# Side-chain substitutions in a minibinder against a Rotaria PX domain-containing protein

A tyrosine, offering both a broad aromatic face and a hydrogen-bonding hydroxyl, lay at the centre of the binding site on the target, a PX domain-containing protein from Rotaria.

Target sequence: MASITKDNELRSFDVPEIARHPSGHTIYKIVLQITPKEFTENSYQLVYWKRYSDIRKLYDILHRYHQAILRPEKFPNFPNKSSYMERFNPTIVEERRLATKEFLNFALKYLYLYTHDAYINFFKNV

Starting minibinder, 79 residues: MTKLEQLVEAMEQVDGVTVEASEEDGRIELIITQENASPVYPTFPSSFVENRIDPILEVLRRDGGYYDAEELARAMFRA

Backbone model:
Amino acid sequence: MASITKDNELRSFDVPEIARHPSGHTIYKIVLQITPKEFTENSYQLVYWKRYSDIRKLYDILHRYHQAILRPEKFPNFPNKSSYMERFNPTIVEERRLATKEFLNFALKYLYLYTHDAYINFFKNV
Amino acid sequence: MTKLEQLVEAMEQVDGVTVEASEEDGRIELIITQENASPVYPTFPSSFVENRIDPILEVLRRDGGYYDAEELARAMFRA
Repeated sequence: MASITKDNELRSFDVPEIARHPSGHTIYKIVLQITPKEFTENSYQLVYWKRYSDIRKLYDILHRYHQAILRPEKFPNFPNKSSYMERFNPTIVEERRLATKEFLNFALKYLYLYTHDAYINFFKNV
Repeated sequence: MTKLEQLVEAMEQVDGVTVEASEEDGRIELIITQENASPVYPTFPSSFVENRIDPILEVLRRDGGYYDAEELARAMFRA
């Protein structure tokens, strides 16, 4: 689903893939697709691999900020933290994947979210 | 030298940038890799490069030395 744009781009997130890091935790492939409005057959993608705890941290910061500035929009739900064994459960992993996709696309709709320092720092490539 | 090869060469002038290119079914896919950054994956019709190589090269030669991989992809599409 195409999401909110800067003036001249369409941006959307997908979370198409999950992997197991050699250290034993699950990592999620986050794909940002950027399509220029002038050339809709062109696009480029940025790829980020993130563990659930990092995604959850971003979610908590942005959700609290949304509430603190009294925004009327319903913020998406996000799965609670689980025990270590539950984070490898395929049902839990799929719930987290879908929730991540929904949350990141929600954040693209609102300037106060996608310009927030936490959001920007989450996508820095280092 | 093909227009695609000229594009790749121009992008690779940036320090630490490597560009892999493939073409299939009239579309080009690039992988722009740079040290300490995630790869960037542009895709576009072959005709896009054929029709716009000269303005793309002008922008990259003028400004490209300061671009990271994402900026290279964006600049190519906005040239």

All structures and outcomes were computed rather than measured, with each substitution judged from a predicted complex.

In the starting model, the binder's third strand paired with the target strand bearing this tyrosine, Tyr44, while its third helix lay against the ring. Each variant was built on, and compared with, the best design so far, termed the incumbent. All substitutions were in the binder.

## Tyr41 to Glu and Pro42 to Leu

On the third strand, Tyr41 shared a backbone hydrogen bond with target Gln45 and touched Gln45 and Val47, while Pro42 touched target Tyr44. With both substitutions, the binder was predicted to hold the target far less firmly. No reliable pose emerged, so contacts could not explain the loss.

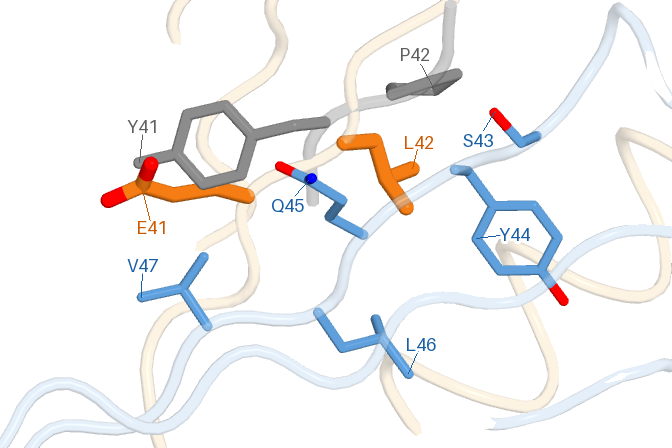
Tyr41 to Glu and Pro42 to Leu beside target Ser43 through Val47, with old side chains gray, new ones orange and target residues blue. The close-ups each come from a single predicted structure, whose polar contacts are dashed; the text counts only contacts that most of the models share.

## Ala37 to Gly and Ala73 to Val

Loop residue Ala37 grazed target Asn125, and Ala73, on the third helix, met target Tyr44. Engineered into the incumbent, the pair tightened predicted binding and was carried forward. Gly37 made no lasting contact, while Val73 stayed against Tyr44. That tyrosine gained a hydrogen bond from binder Glu70 and packing from Arg74, but lost Pro42. Valine may have seated the helix more snugly, although its contribution was not isolated.

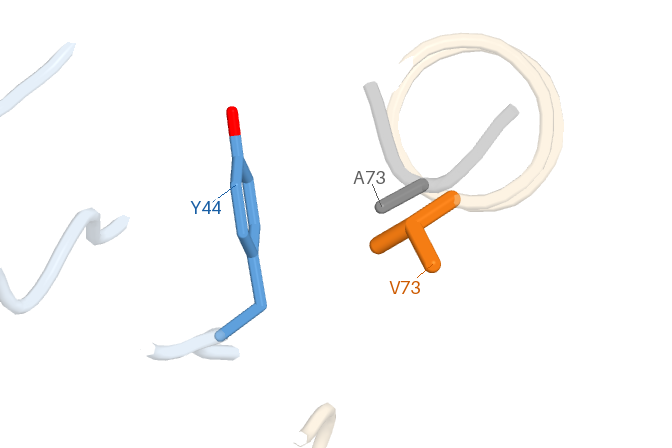
Ala73 to Val beside target Tyr44.

## Pro39 to Asp and Phe77 to Leu

Loop residue Pro39 brushed target Gln45, whereas helical Phe77 lay against target Pro36, Asn42, Ser43 and Tyr44. The pair was a large loss for predicted binding. The binder could not be placed confidently, perhaps because leucine underfilled the ring's space or the loop lost rigidity.

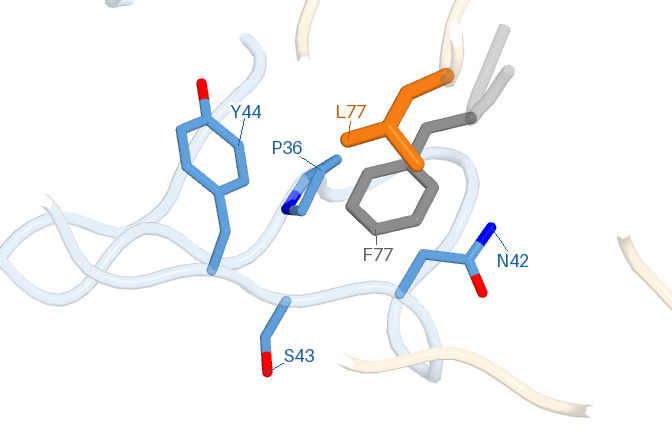
Phe77 to Leu beside target Pro36, Asn42, Ser43 and Tyr44.

## Ser38 to Asp and Tyr67 to Glu

Of these loop residues, Ser38 hydrogen-bonded to target Asn125 and Tyr67 had no regular partner. For this variant, binding was expected to hold about level, and the incumbent stayed. Asp38 kept the hydrogen bond and Glu67 remained unengaged, which probably explained the similarity.

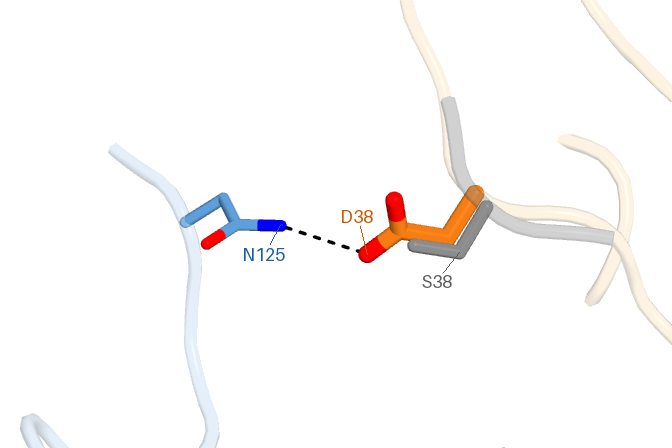
Ser38 to Asp beside target Asn125.

## Thr43 to Asp and Glu70 to Asp

Strand residue Thr43 paired with the backbone of target Ser43, and helical Glu70 touched target Tyr44 and Leu46, hydrogen-bonding to the former. Upon substitution, the complex was predicted to form far less readily. Asp43 retained the pairing, but Asp70 reached only Leu46, and binder Arg74 lost its salt bridge to target Glu9. Asp70 was plausibly too short, though aspartate at 43 may also have suited the strand poorly.

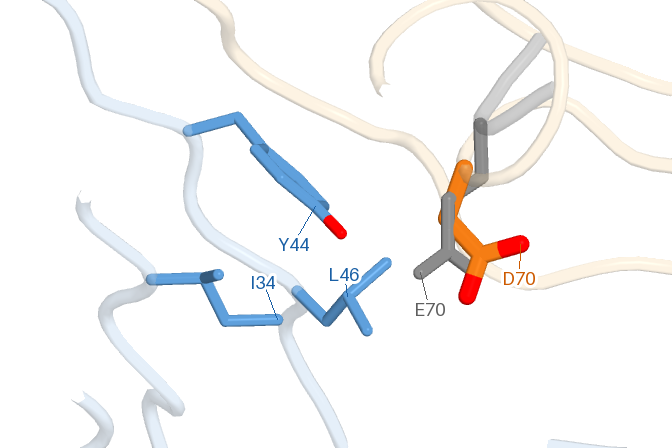
Glu70 to Asp beside target Ile34, Tyr44 and Leu46.

## Ser38 to Pro and Arg78 to Phe

Ser38 bonded to target Asn125, while Arg78, just beyond the third helix, had no steady partner. With these substitutions, the modelled binder held the target more firmly and became the incumbent. Pro38 rested on target Leu46 and Tyr48, and Phe78 on target Pro36 and Phe39. New nonpolar packing at both ends of the site apparently outweighed losses elsewhere, including that of binder Val40 against target Leu46.

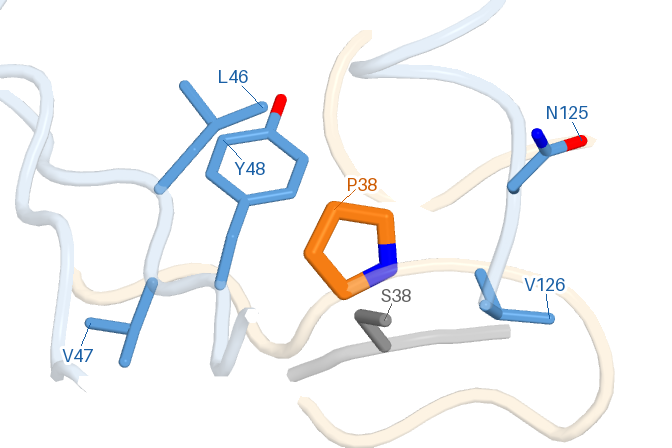
Ser38 to Pro beside target Leu46, Val47, Tyr48, Asn125 and Val126.

## Pro38 to Tyr and Phe77 to Tyr

Pro38 covered target Leu46 and Tyr48, and Phe77 sat among target Pro36 and Asn42 through Tyr44. Introduced into the incumbent, the tyrosines loosened predicted binding. Tyr77 kept its neighbours and added a hydrogen bond to the backbone of target Ser43, while Tyr38 turned to target Val126. Losing the proline's packing, or burying a hydroxyl at 77, may have cost more than that bond repaid.

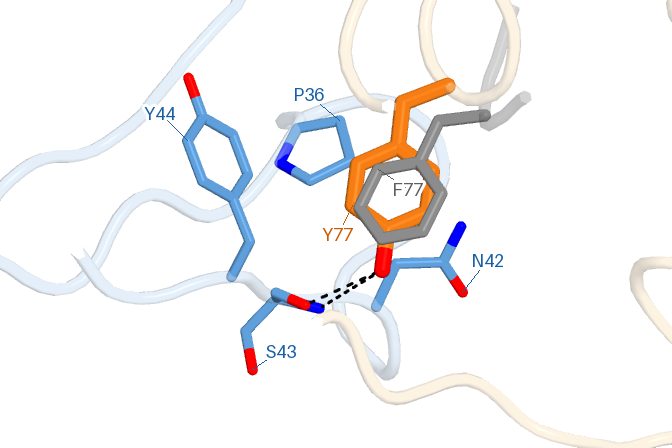
Phe77 to Tyr beside target Pro36, Asn42, Ser43 and Tyr44.

## Phe44 to Tyr and Pro45 to Asn

Further along the binder's third strand, Phe44 touched target Asn42 and Pro45 touched target Glu41. The change was a large computed loss for binding. Binder Tyr44 still met Asn42, and Asn45 hydrogen-bonded to both target residues, but Pro38 left target Leu46. These contacts hardly explained so large a loss; proline's backbone restraint may have mattered.

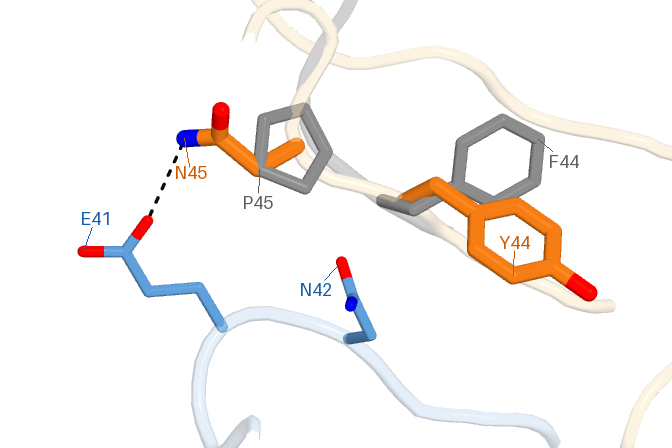
Pro45 to Asn and Phe44 to Tyr beside target Glu41 and Asn42.

## Tyr41 to Arg and Val73 to Ile

Tyr41 paired with target Gln45 and leaned on Val47, while Val73 met target Tyr44. Here binding was expected to fall steeply. No dependable pose was found. As with glutamate earlier, a charge at 41 may have been unwelcome beside Val47, but neither was tested alone.

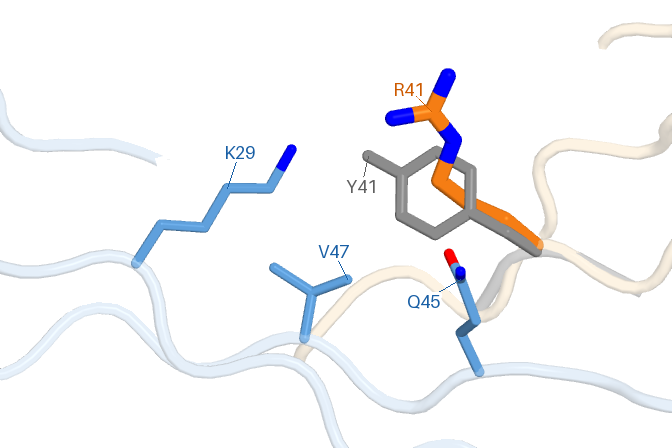
Tyr41 to Arg beside target Lys29, Gln45 and Val47.

## Phe48 to Ile and Glu70 to Phe

Loop residue Phe48 touched target Asn42, and Glu70 engaged target Tyr44 and Leu46. Upon their replacement, the complex was predicted to form much less readily. Its geometry was uncertain, although phenylalanine's inability to reproduce the Glu70 hydrogen bond offered one possible cause.

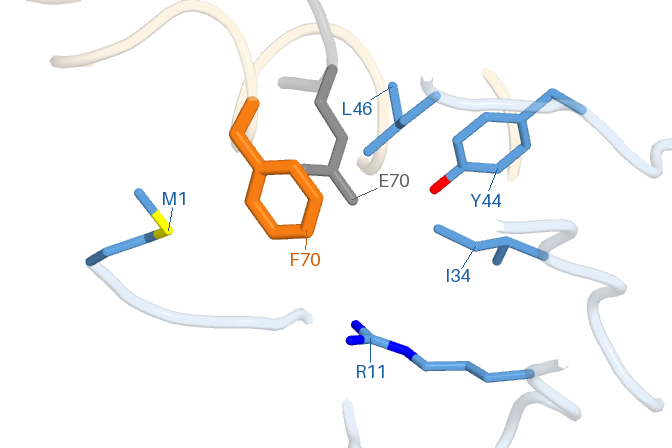
Glu70 to Phe beside target Arg11, Ile34, Tyr44 and Leu46.

## Val73 to Ile and Phe77 to Ser

Both helical residues touched target Tyr44, with Phe77 also reaching Pro36, Asn42 and Ser43. With this pair, the modelled binder held the target less firmly. Ile73 remained on Tyr44, but Ser77 only skimmed target Phe39 and Asn42. Binder Arg74 also left Tyr44, and Phe78 left target Pro36. Removal of the ring seemed the likelier cause.

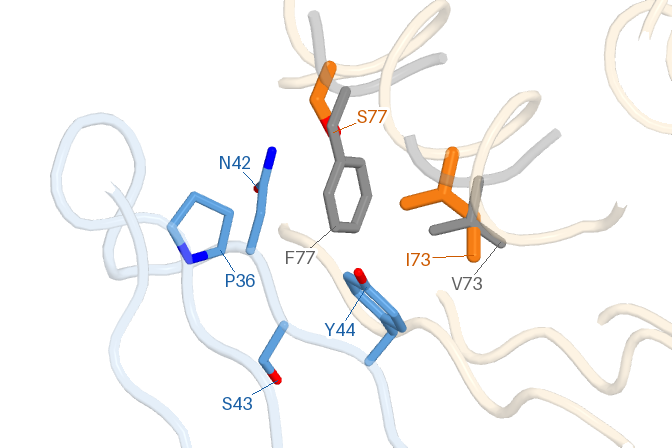
Phe77 to Ser and Val73 to Ile beside target Pro36, Asn42, Ser43 and Tyr44.

## Arg27 to Tyr and Phe77 to His

Arg27, on the second strand, hydrogen-bonded to the backbone of target Glu41, and Phe77 spanned target Pro36 and Asn42 through Tyr44. Built into the incumbent, the substitutions weakened predicted binding. Tyr27 still bonded to Glu41, and His77 bonded to Asn42 but lost Ser43. Binder Glu70 gained a salt bridge to target Arg11, yet Arg74 left target Tyr44 and Phe78 left target Phe39. The polar gains apparently did not offset the disturbed packing.

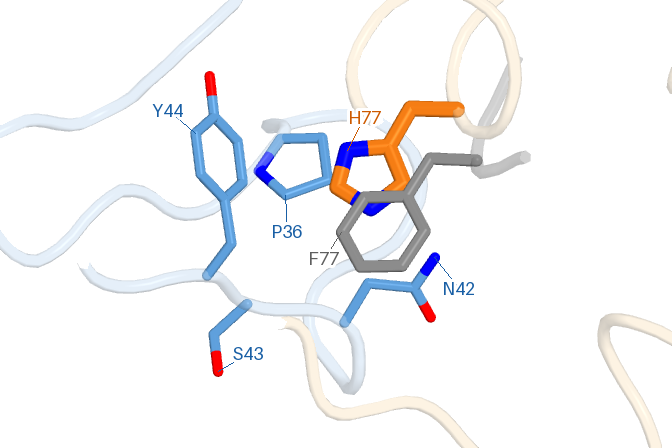
Phe77 to His beside target Pro36, Asn42, Ser43 and Tyr44.

## Pro38 to Asp and Thr43 to Ile

Pro38 lay on target Leu46 and Tyr48, and Thr43 paired with target Ser43. This combination was a large loss for modelled binding. The binder shifted: Ile43 paired with target Gln45 and touched Val47, Asp38 scarcely reached target Asn125, and Arg27 lost its bond to target Glu41. Isoleucine may have favoured another strand register once the proline's packing was gone.

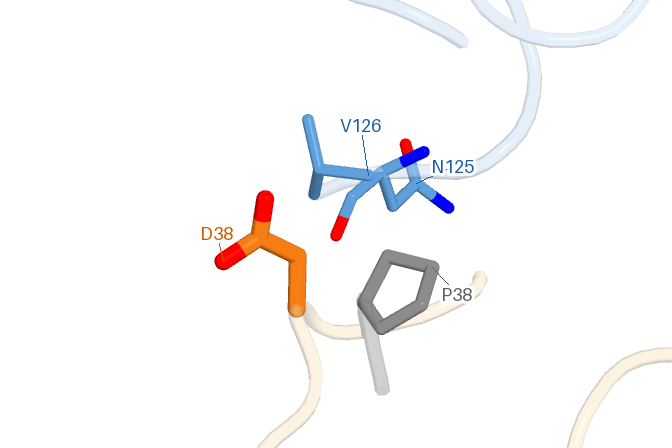
Pro38 to Asp beside target Asn125 and Val126, with the old binder laid onto the new pose.

## Glu70 to Lys and Phe78 to Leu

Glu70 engaged target Tyr44 and Leu46, and Phe78 met target Pro36 and Phe39. For this pair, binding was expected to drop sharply. Lys70 touched Tyr44 without a hydrogen bond, Leu78 found no stable partner, and Pro38 lost target Leu46 and Tyr48. Either a positive charge near target Arg11 or the missing ring could have contributed.

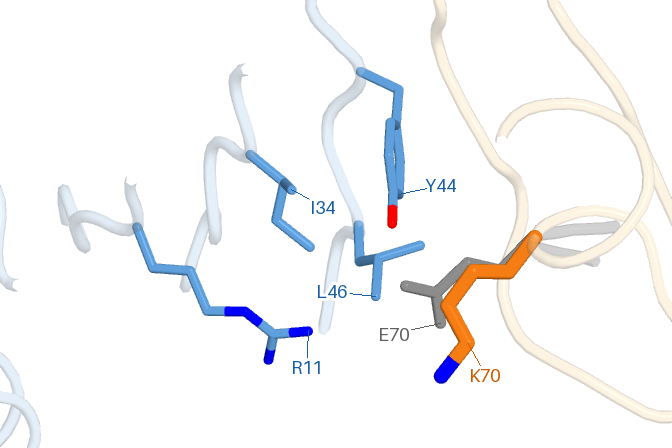
Glu70 to Lys beside target Arg11, Ile34, Tyr44 and Leu46.

## Tyr41 to Val and Val49 to Pro

Tyr41 paired with target Gln45 and touched Val47, whereas loop residue Val49 made no consistent contact. Upon substitution, the complex was predicted to form more readily, and this variant became the incumbent. Val41 kept only the backbone bond, and Pro49 remained unengaged. Binder Pro39, Val40 and Phe78 gained packing on target Val47, Leu46 and Asn8, respectively, while some other contacts lapsed. Valine's preference for strands, or a loop stiffened by proline, may have helped.

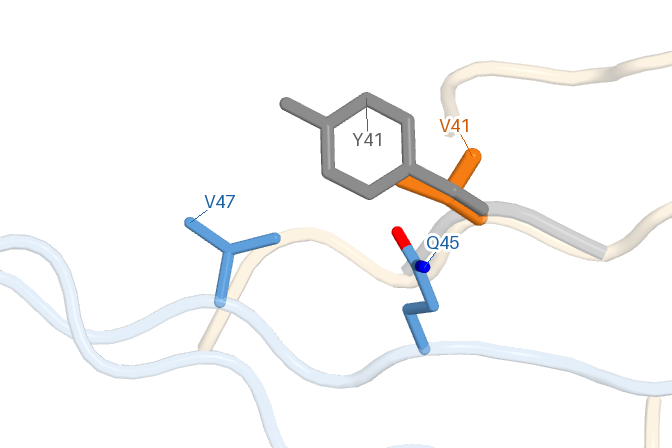
Tyr41 to Val beside target Gln45 and Val47.

## Pro39 to Val and Pro45 to Thr

Pro39 lay against target Val47 and shared a backbone hydrogen bond with it, while Pro45 touched target Glu41. With both replaced, the binder was predicted to hold the target far less firmly. No trustworthy pose remained to explain why, though the prolines may have kept the strand's ends in shape.

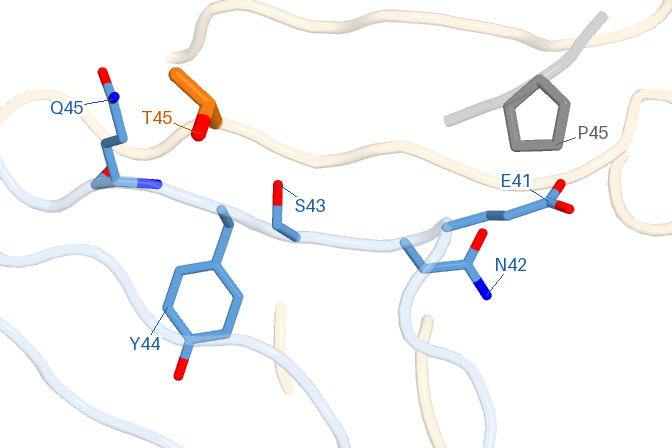
Pro45 to Thr beside target Glu41 through Gln45, with the variant laid onto the earlier design's pose.

## The final design and the preferences of the site

The best design overall carried Gly37, Pro38, Val41, Pro49, Val73 and Phe78. Its interface was modelled confidently, and its predicted binding far exceeded that of the start.

Final sequence: MTKLEQLVEAMEQVDGVTVEASEEDGRIELIITQENGPPVVPTFPSSFPENRIDPILEVLRRDGGYYDAEELVRAMFFA

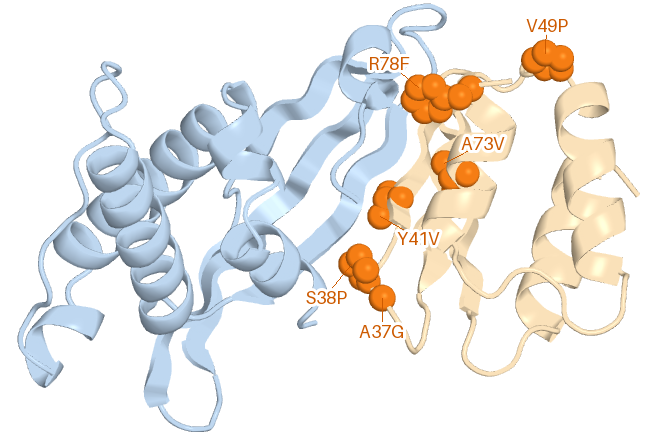
The final complex, with the target pale blue, the binder pale orange and side chains that differ from the start as orange spheres.

Because substitutions came in pairs, preferences at single positions remained inferences. The predictions favoured a binder whose residues 39, 41 and 43 paired with the backbone of target Val47, Gln45 and Ser43. That segment fared best with valine at 41, threonine at 43 and prolines at 39 and 45. On the helix, they favoured surrounding target Tyr44 with a hydrogen-bonding glutamate at 70, a compact nonpolar valine at 73, phenylalanine at 77, and an arginine at 74 that also reached target Glu9. Nonpolar rings completed the two ends, with binder Pro38 on target Leu46 and Tyr48, and binder Phe78 on target Pro36.

The predictions disfavoured variants that placed a charge at binder position 41, replaced Thr43, Glu70 or Phe77, or removed the prolines at 38, 39 or 45. Added hydrogen bonds did not improve predicted binding where established packing was lost alongside them.